# Nanobody mutations against a bacterial phosphotyrosine phosphatase domain protein

A tryptophan on a helix, with leucines, a proline and charged side chains close by, was the landmark of this site on a bacterial phosphotyrosine protein phosphatase I domain-containing protein. The binder was a 123-residue nanobody. All structures and binding effects described here were computed, and none was measured.

Target sequence: MTRPLRVVFVCAQNKLRSPTAEAVFRTMDGWEVTSAGTNRDAITPVSRDLLEWADVAVCMEKRHRDVLRQQFRGALPDERLVTLGIPDDYEFMDAALVALLERLVPWRLDGVTPRMDA

Starting nanobody: DVQLVESGGGLVQPGGSLRLSCVASGFNFGNYWVGWVRQAPGKGLEWVSYITTLGRTYYADSVEGRFAISRDNAKNTLYLQMNRLKPEDTAVYYCAKEYPNDSDPYEFIIEIAGQGTQVTVSS

Predicted starting complex, target first:
Amino acid sequence: MTRPLRVVFVCAQNKLRSPTAEAVFRTMDGWEVTSAGTNRDAITPVSRDLLEWADVAVCMEKRHRDVLRQQFRGALPDERLVTLGIPDDYEFMDAALVALLERLVPWRLDGVTPRMDA
Amino acid sequence: DVQLVESGGGLVQPGGSLRLSCVASGFNFGNYWVGWVRQAPGKGLEWVSYITTLGRTYYADSVEGRFAISRDNAKNTLYLQMNRLKPEDTAVYYCAKEYPNDSDPYEFIIEIAGQGTQVTVSS
């Protein structure tokens, strides 16, 4: 594969969990990463353009995935919306959060490939 | 099919060194935590070390400071440098793939698929 996998990490406000994931995986070979929030007042709010750019959206919680599916229908197929189940219990770059992300994210994304017409 | 092929074991005197290798195939090696477990004669499996997808390393207390784990994702290969070996390190060493339990992401599954490599430290 020559094109990097485009990953957007999503939480509500884009202050703690999704920016931590972005920072952790910025150095992952073969990935291009960013982060966003589902709330209108998030630091970087999710947009249709962002989801159309992404190959996969990695949501911290089901409710974030549900927002993407409901408000941005058609931007990214449901099978490319991944939920980690990480609650809003962590500060930015919390060591426990970092360890959890390193364990869950690559495993959840195993086998996910860039979106392409064949 | 997951394949893990361990090598590099042998007979060594106390205080000596060995370097173990594990060549992996059948899965996306760079997406998984990988590590070493060992089984001493008549004992259960004991975790030794693991290395994350991004290269952070963790060690059991009994080997920390003496063993160094590393990975080369381009070669699908995991290494364990073992220094200052003690008779208590005598075991079959297995390369392991680690991943979350699908039902409980805070619980981990250790998958062993190889035959292991024998390390014997004798006085």

Residues were numbered sequentially along each chain, not by an antibody scheme. In the starting model, binder Y32, Y99, P100 and D102 gathered around that tryptophan, target W107. Binder W33, T52 and R56 met target E102, while binder N28, N31 and Y32 hydrogen-bonded to target D110. Each mutant was built from and compared with the reference, meaning the best design up to that point.

## L54V

Shortening binder L54 to valine gave a predicted loss in binding. The leucine had rested against target V24, F25, M28 and E102, a largely hydrophobic patch. The mutant could not be placed reliably on the target, so its contacts offered no explanation, and leucine stayed.

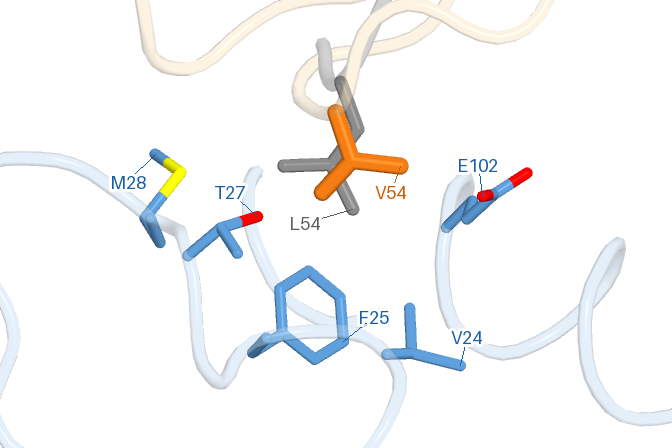
L54V near target V24, F25, M28 and E102, with the old side chain in gray, the new one in orange and target residues in blue. Only one of the repeated predictions is pictured each time, with dashes for its possible hydrogen bonds; the text follows the consensus of the predictions, so the two can differ.

## P100V and F108Q

Together, P100V and F108Q were predicted to be deleterious. Binder P100 had fitted against target R103, L104 and W107, and binder F108 had lain along target R103. The mutant had no trustworthy bound model. Losing either the proline's rigidity or the aromatic surface could have been responsible.

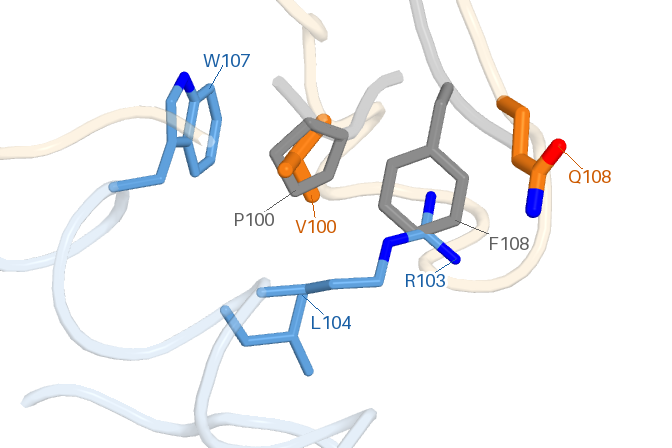
P100V and F108Q beside target R103, L104 and W107.

## R56N

R56N was predicted to diminish binding. Binder R56 had formed a salt bridge with target E102. Asparagine is shorter and uncharged and may have failed to engage the carboxylate, although the mutant's placement was too uncertain to show this.

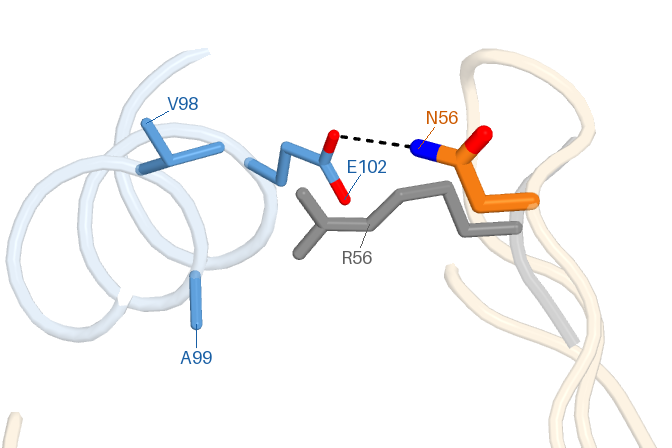
R56N with target V98, A99 and E102.

## N31Y

Replacing binder N31 with tyrosine brought a large predicted gain. The asparagine had touched target P106 and hydrogen-bonded to target D110. Tyrosine gave up that bond but spread across target M28, W31, P106, L109 and D110, and formed a hydrogen bond with target W31. The ring probably covered a hydrophobic surface that the small amide had left open. This mutant became the reference.

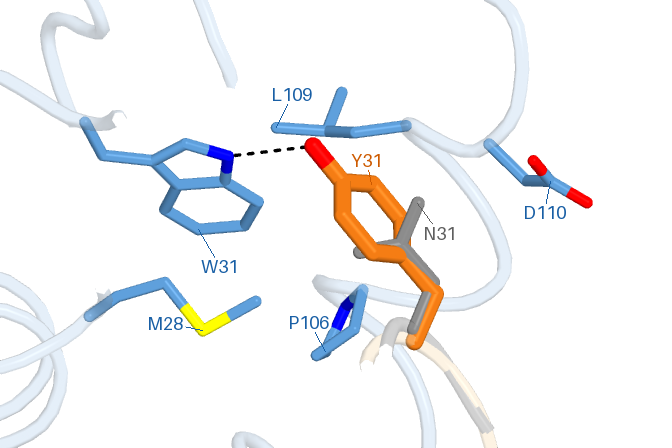
N31Y among target M28, W31, P106, L109 and D110.

## Y31S and R56N

A large predicted loss followed when Y31S was combined with R56N. Serine kept a hydroxyl but lacked the ring that had reached target W31 and L109, while asparagine removed the charge paired with target E102. No dependable complex emerged. R56N had already been unfavorable alone, so both mutations may have contributed.

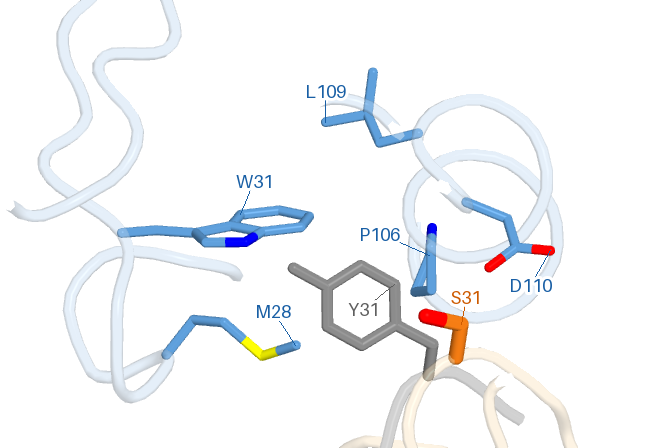
Y31S with target M28, W31, P106, L109 and D110.

## Y31F and L54I

The pair Y31F and L54I was predicted to be strongly deleterious. Binder F31 still lay against target W31, P106, L109 and D110, but lost the hydrogen bond to target W31 and the contact with target M28. Binder I54 kept target F25 and E102 while losing V24 and M28. Elsewhere, binder P105 separated from target L104. Two chemically conservative mutations had thus thinned the packing, notably around the target's methionine.

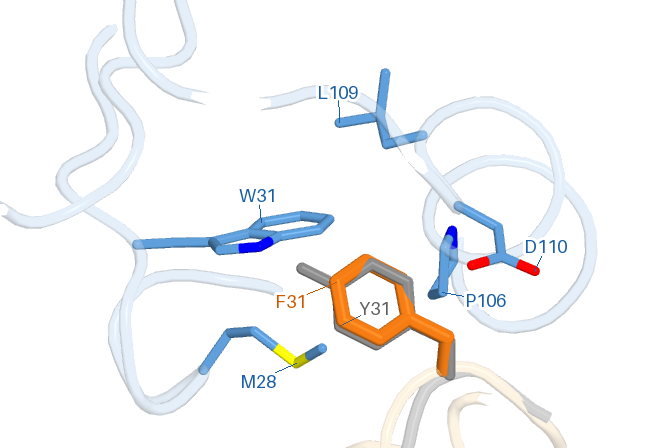
Y31F facing target M28, W31, P106, L109 and D110.

## Y31K and P100I

Y31K with P100I was predicted to diminish binding sharply. Lysine put a flexible, charged chain where the tyrosine had covered target P106 and L109, and isoleucine replaced the compact proline next to target W107. The binding mode was left unresolved, and the two effects could not be separated.

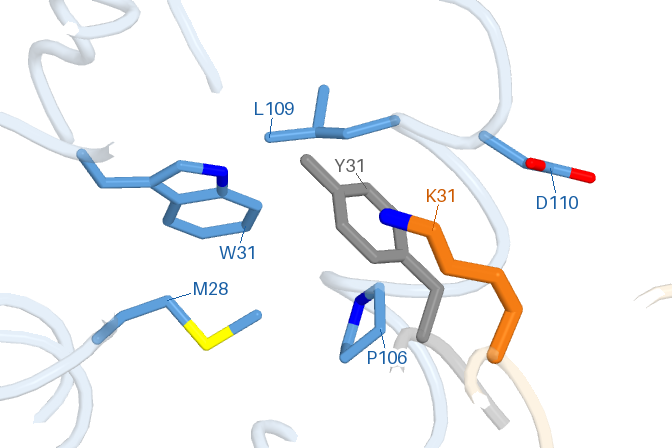
Y31K near target M28, W31, P106, L109 and D110.

## Y31N and Y106G

For Y31N plus Y106G, the result was a large predicted loss. The first mutation restored the starting asparagine, and the second removed the binder ring that had touched target L100. The mutant did not settle convincingly on the target. Undoing the earlier gain could have been enough, so this said little about binder Y106 itself.

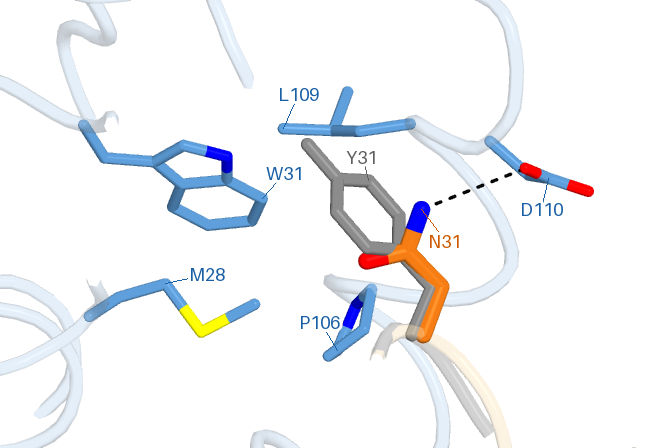
Y31N alongside target M28, W31, P106, L109 and D110.

## T52Q and L54N

Introducing T52Q and L54N was predicted to be highly deleterious. Binder T52 had sat against target E102, and binder L54 against target V24, F25, M28 and E102. There was no reliable model of the new contacts. A polar amide plausibly suited the hydrophobic patch poorly, though the longer glutamine might also have crowded its surroundings.

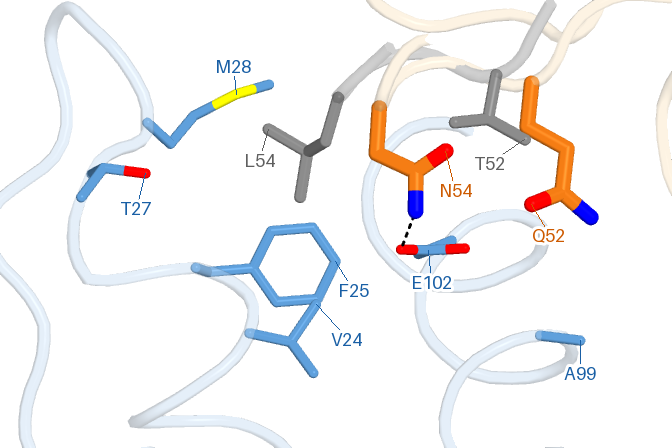
L54N and T52Q with target V24, F25, M28 and E102.

## Y31F

On its own, Y31F produced a predicted loss. Phenylalanine touched the same target residues as tyrosine, M28 included, but could not make the hydrogen bond to target W31. This suggested that the hydroxyl added something beyond the ring's packing. The loss was smaller than with Y31F and L54I together, implying that isoleucine had carried a cost in that pair.

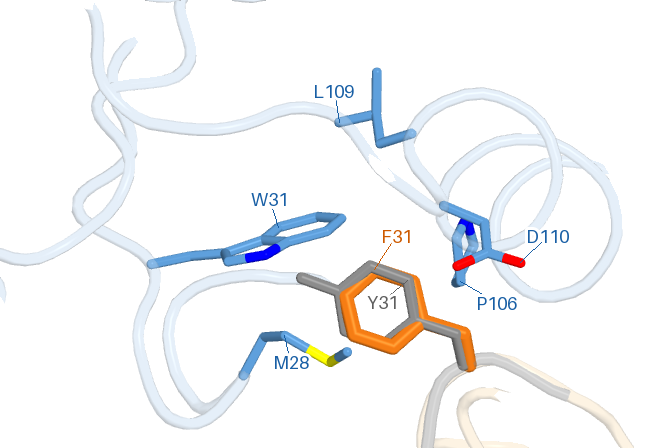
Y31F amid target M28, W31, P106, L109 and D110.

## R56H

R56H was predicted to be neutral. The arginine's salt bridge and packing with target E102 gave way to a histidine hydrogen bond with the same residue. Read alongside R56N, this hinted that a polar contact reaching the glutamate mattered more than a full positive charge. The reference kept arginine.

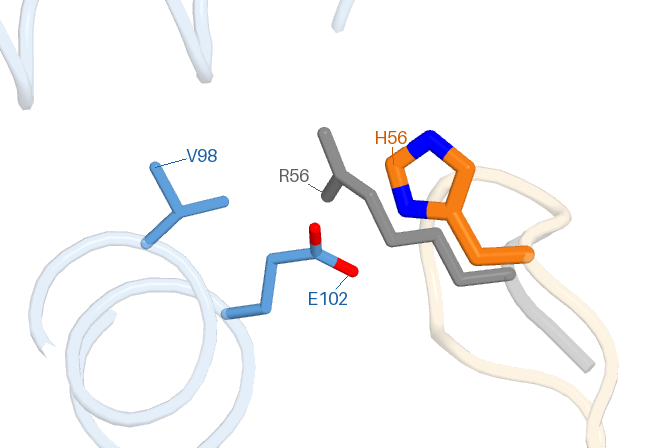
R56H next to target V98 and E102.

## P105W

Predicted binding was essentially unchanged by P105W. Binder P105 had touched only target L104, whereas tryptophan extended to target L84, W107 and R108 as well. The contacts did not explain why the wider footprint brought no benefit, and the mutation was not carried forward.

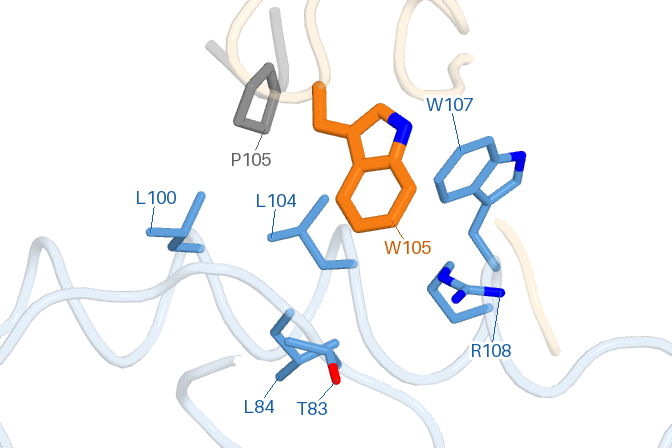
P105W with target L84, L104, W107 and R108.

## N28D and Y31H

Combining N28D with Y31H led to a large predicted loss. Binder N28 had only grazed target D110, and aspartate would have brought a like charge near that carboxylate. Histidine, smaller and more polar than tyrosine, may have covered target W31, P106 and L109 less well. Both ideas remained inferences, since the mutant lacked a credible bound structure.

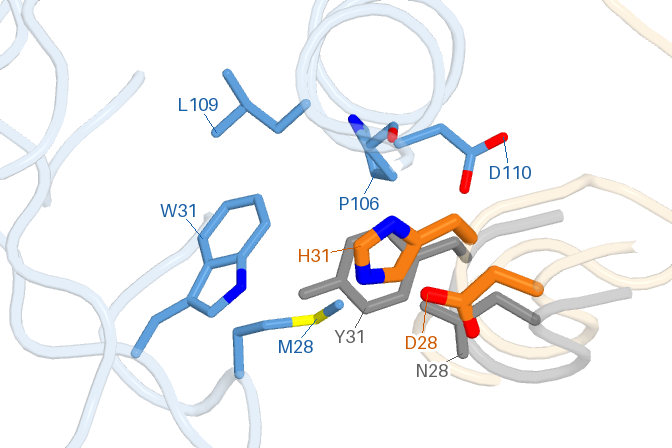
Y31H and N28D near target M28, W31, P106, L109 and D110.

## Y31R and Y32D

Y31R and Y32D were jointly predicted to diminish binding greatly. Besides the ring at binder position 31, this mutant lost binder Y32, which had leaned on target W107 and hydrogen-bonded to target D110. Its position on the target was uncertain. Exchanging neighboring aromatics for charged residues probably sacrificed packing, and the new aspartate may have repelled target D110.

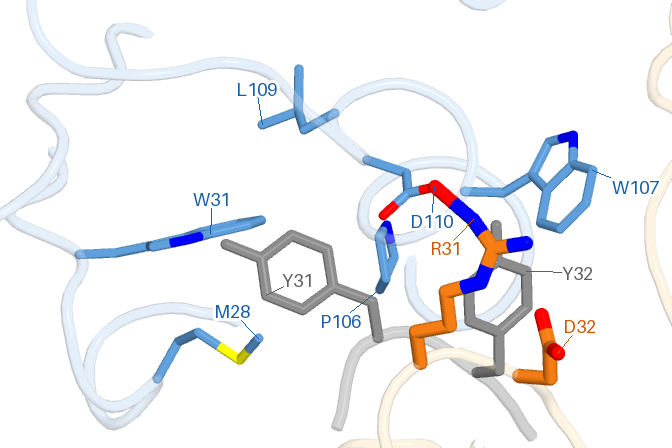
Y31R and Y32D beside target W31, P106, W107, L109 and D110.

## W33L and F108T

W33L together with F108T was predicted to boost binding. Binder W33 had contacted target E102 and R103 and hydrogen-bonded to the E102 backbone, whereas leucine kept only the R103 contact. At binder position 108, threonine replaced aromatic packing against target R103 with a hydrogen bond. The backbone of binder P105 also gained a hydrogen bond to that arginine.

Smaller side chains may have given target R103 room to find polar partners, but neither mutation was tested alone. Both joined Y31 in the new reference.

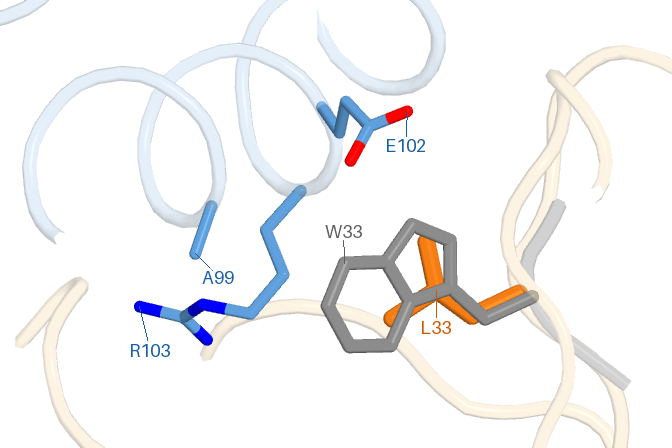
W33L with target A99, E102 and R103.

## L54V

In the reference carrying Y31, L33 and T108, L54V was predicted to be beneficial. Leucine had contacted target V24, F25 and M28, and valine retained F25 and M28. Binder T53 now reached target M28 too, while binder Y58 gained a hydrogen bond to target E102 and binder T52 lost one.

The same mutation had been a predicted loss in the starting design, so its effect appeared to depend on the surrounding residues. Perhaps the intervening mutations let the loop settle differently around a shorter side chain. Valine was carried forward.

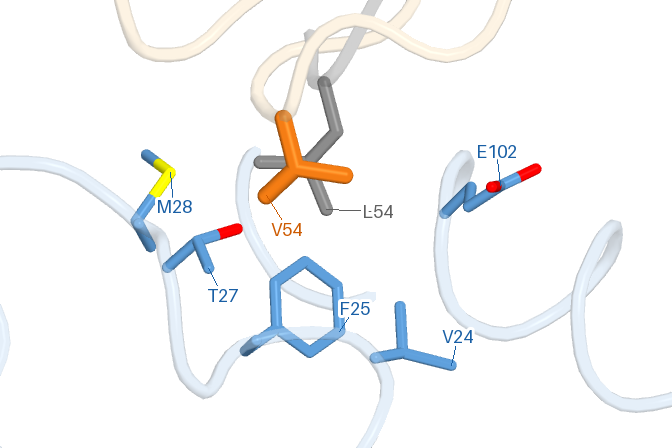
L54V against target V24, F25, M28 and E102.

## Y106Q

Y106Q made no appreciable difference to predicted binding. Binder Y106 had touched target L100, while glutamine found no lasting partner on the target. Binder R56 gained packing against target E102. Either that compensated or the tyrosine contact had mattered little, and the reference was left unchanged.

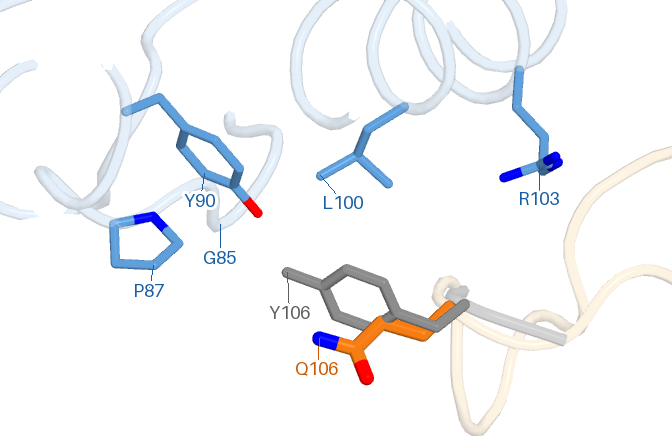
Y106Q near target G85, P87, Y90, L100 and R103.

## N31Y, W33L, L54V and F108T combined

The best design overall carried N31Y, W33L, L54V and F108T. It showed a large predicted gain over the starting nanobody, and its interface was modelled with confidence.

Final nanobody: DVQLVESGGGLVQPGGSLRLSCVASGFNFGYYLVGWVRQAPGKGLEWVSYITTVGRTYYADSVEGRFAISRDNAKNTLYLQMNRLKPEDTAVYYCAKEYPNDSDPYETIIEIAGQGTQVTVSS

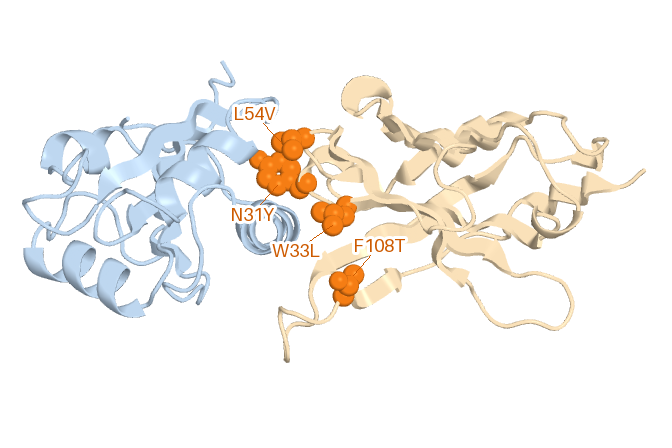
The whole final complex, with the target in pale blue, the binder in pale orange and the side chains that differ from the start as orange spheres.

## What the predictions favored

Above all, the predictions favored tyrosine at binder position 31, with its ring against target W31, P106, L109 and D110 and a hydrogen bond to target W31. Binder Y32 and P100 flanked target W107, and binder N28 and Y32 hydrogen-bonded to target D110. Keeping these three looked prudent, although they were only mutated in pairs with other positions.

Target E102 was best served by arginine or histidine at binder position 56, with binder Y58 adding a hydrogen bond in the final model. Around target R103, leucine at binder position 33 paired with threonine at 108 was preferred to the original aromatics. Target F25 and M28 suited an aliphatic residue at binder position 54, leucine in the starting background and valine in the final one. Binder positions 105 and 106 each tolerated a very different side chain without a predicted gain.

The predictions argued against replacing binder Y31, even with phenylalanine, and against asparagine at binder position 56. Less directly, the paired mutants cautioned against acidic residues near target D110 and a polar amide on the hydrophobic patch around target F25.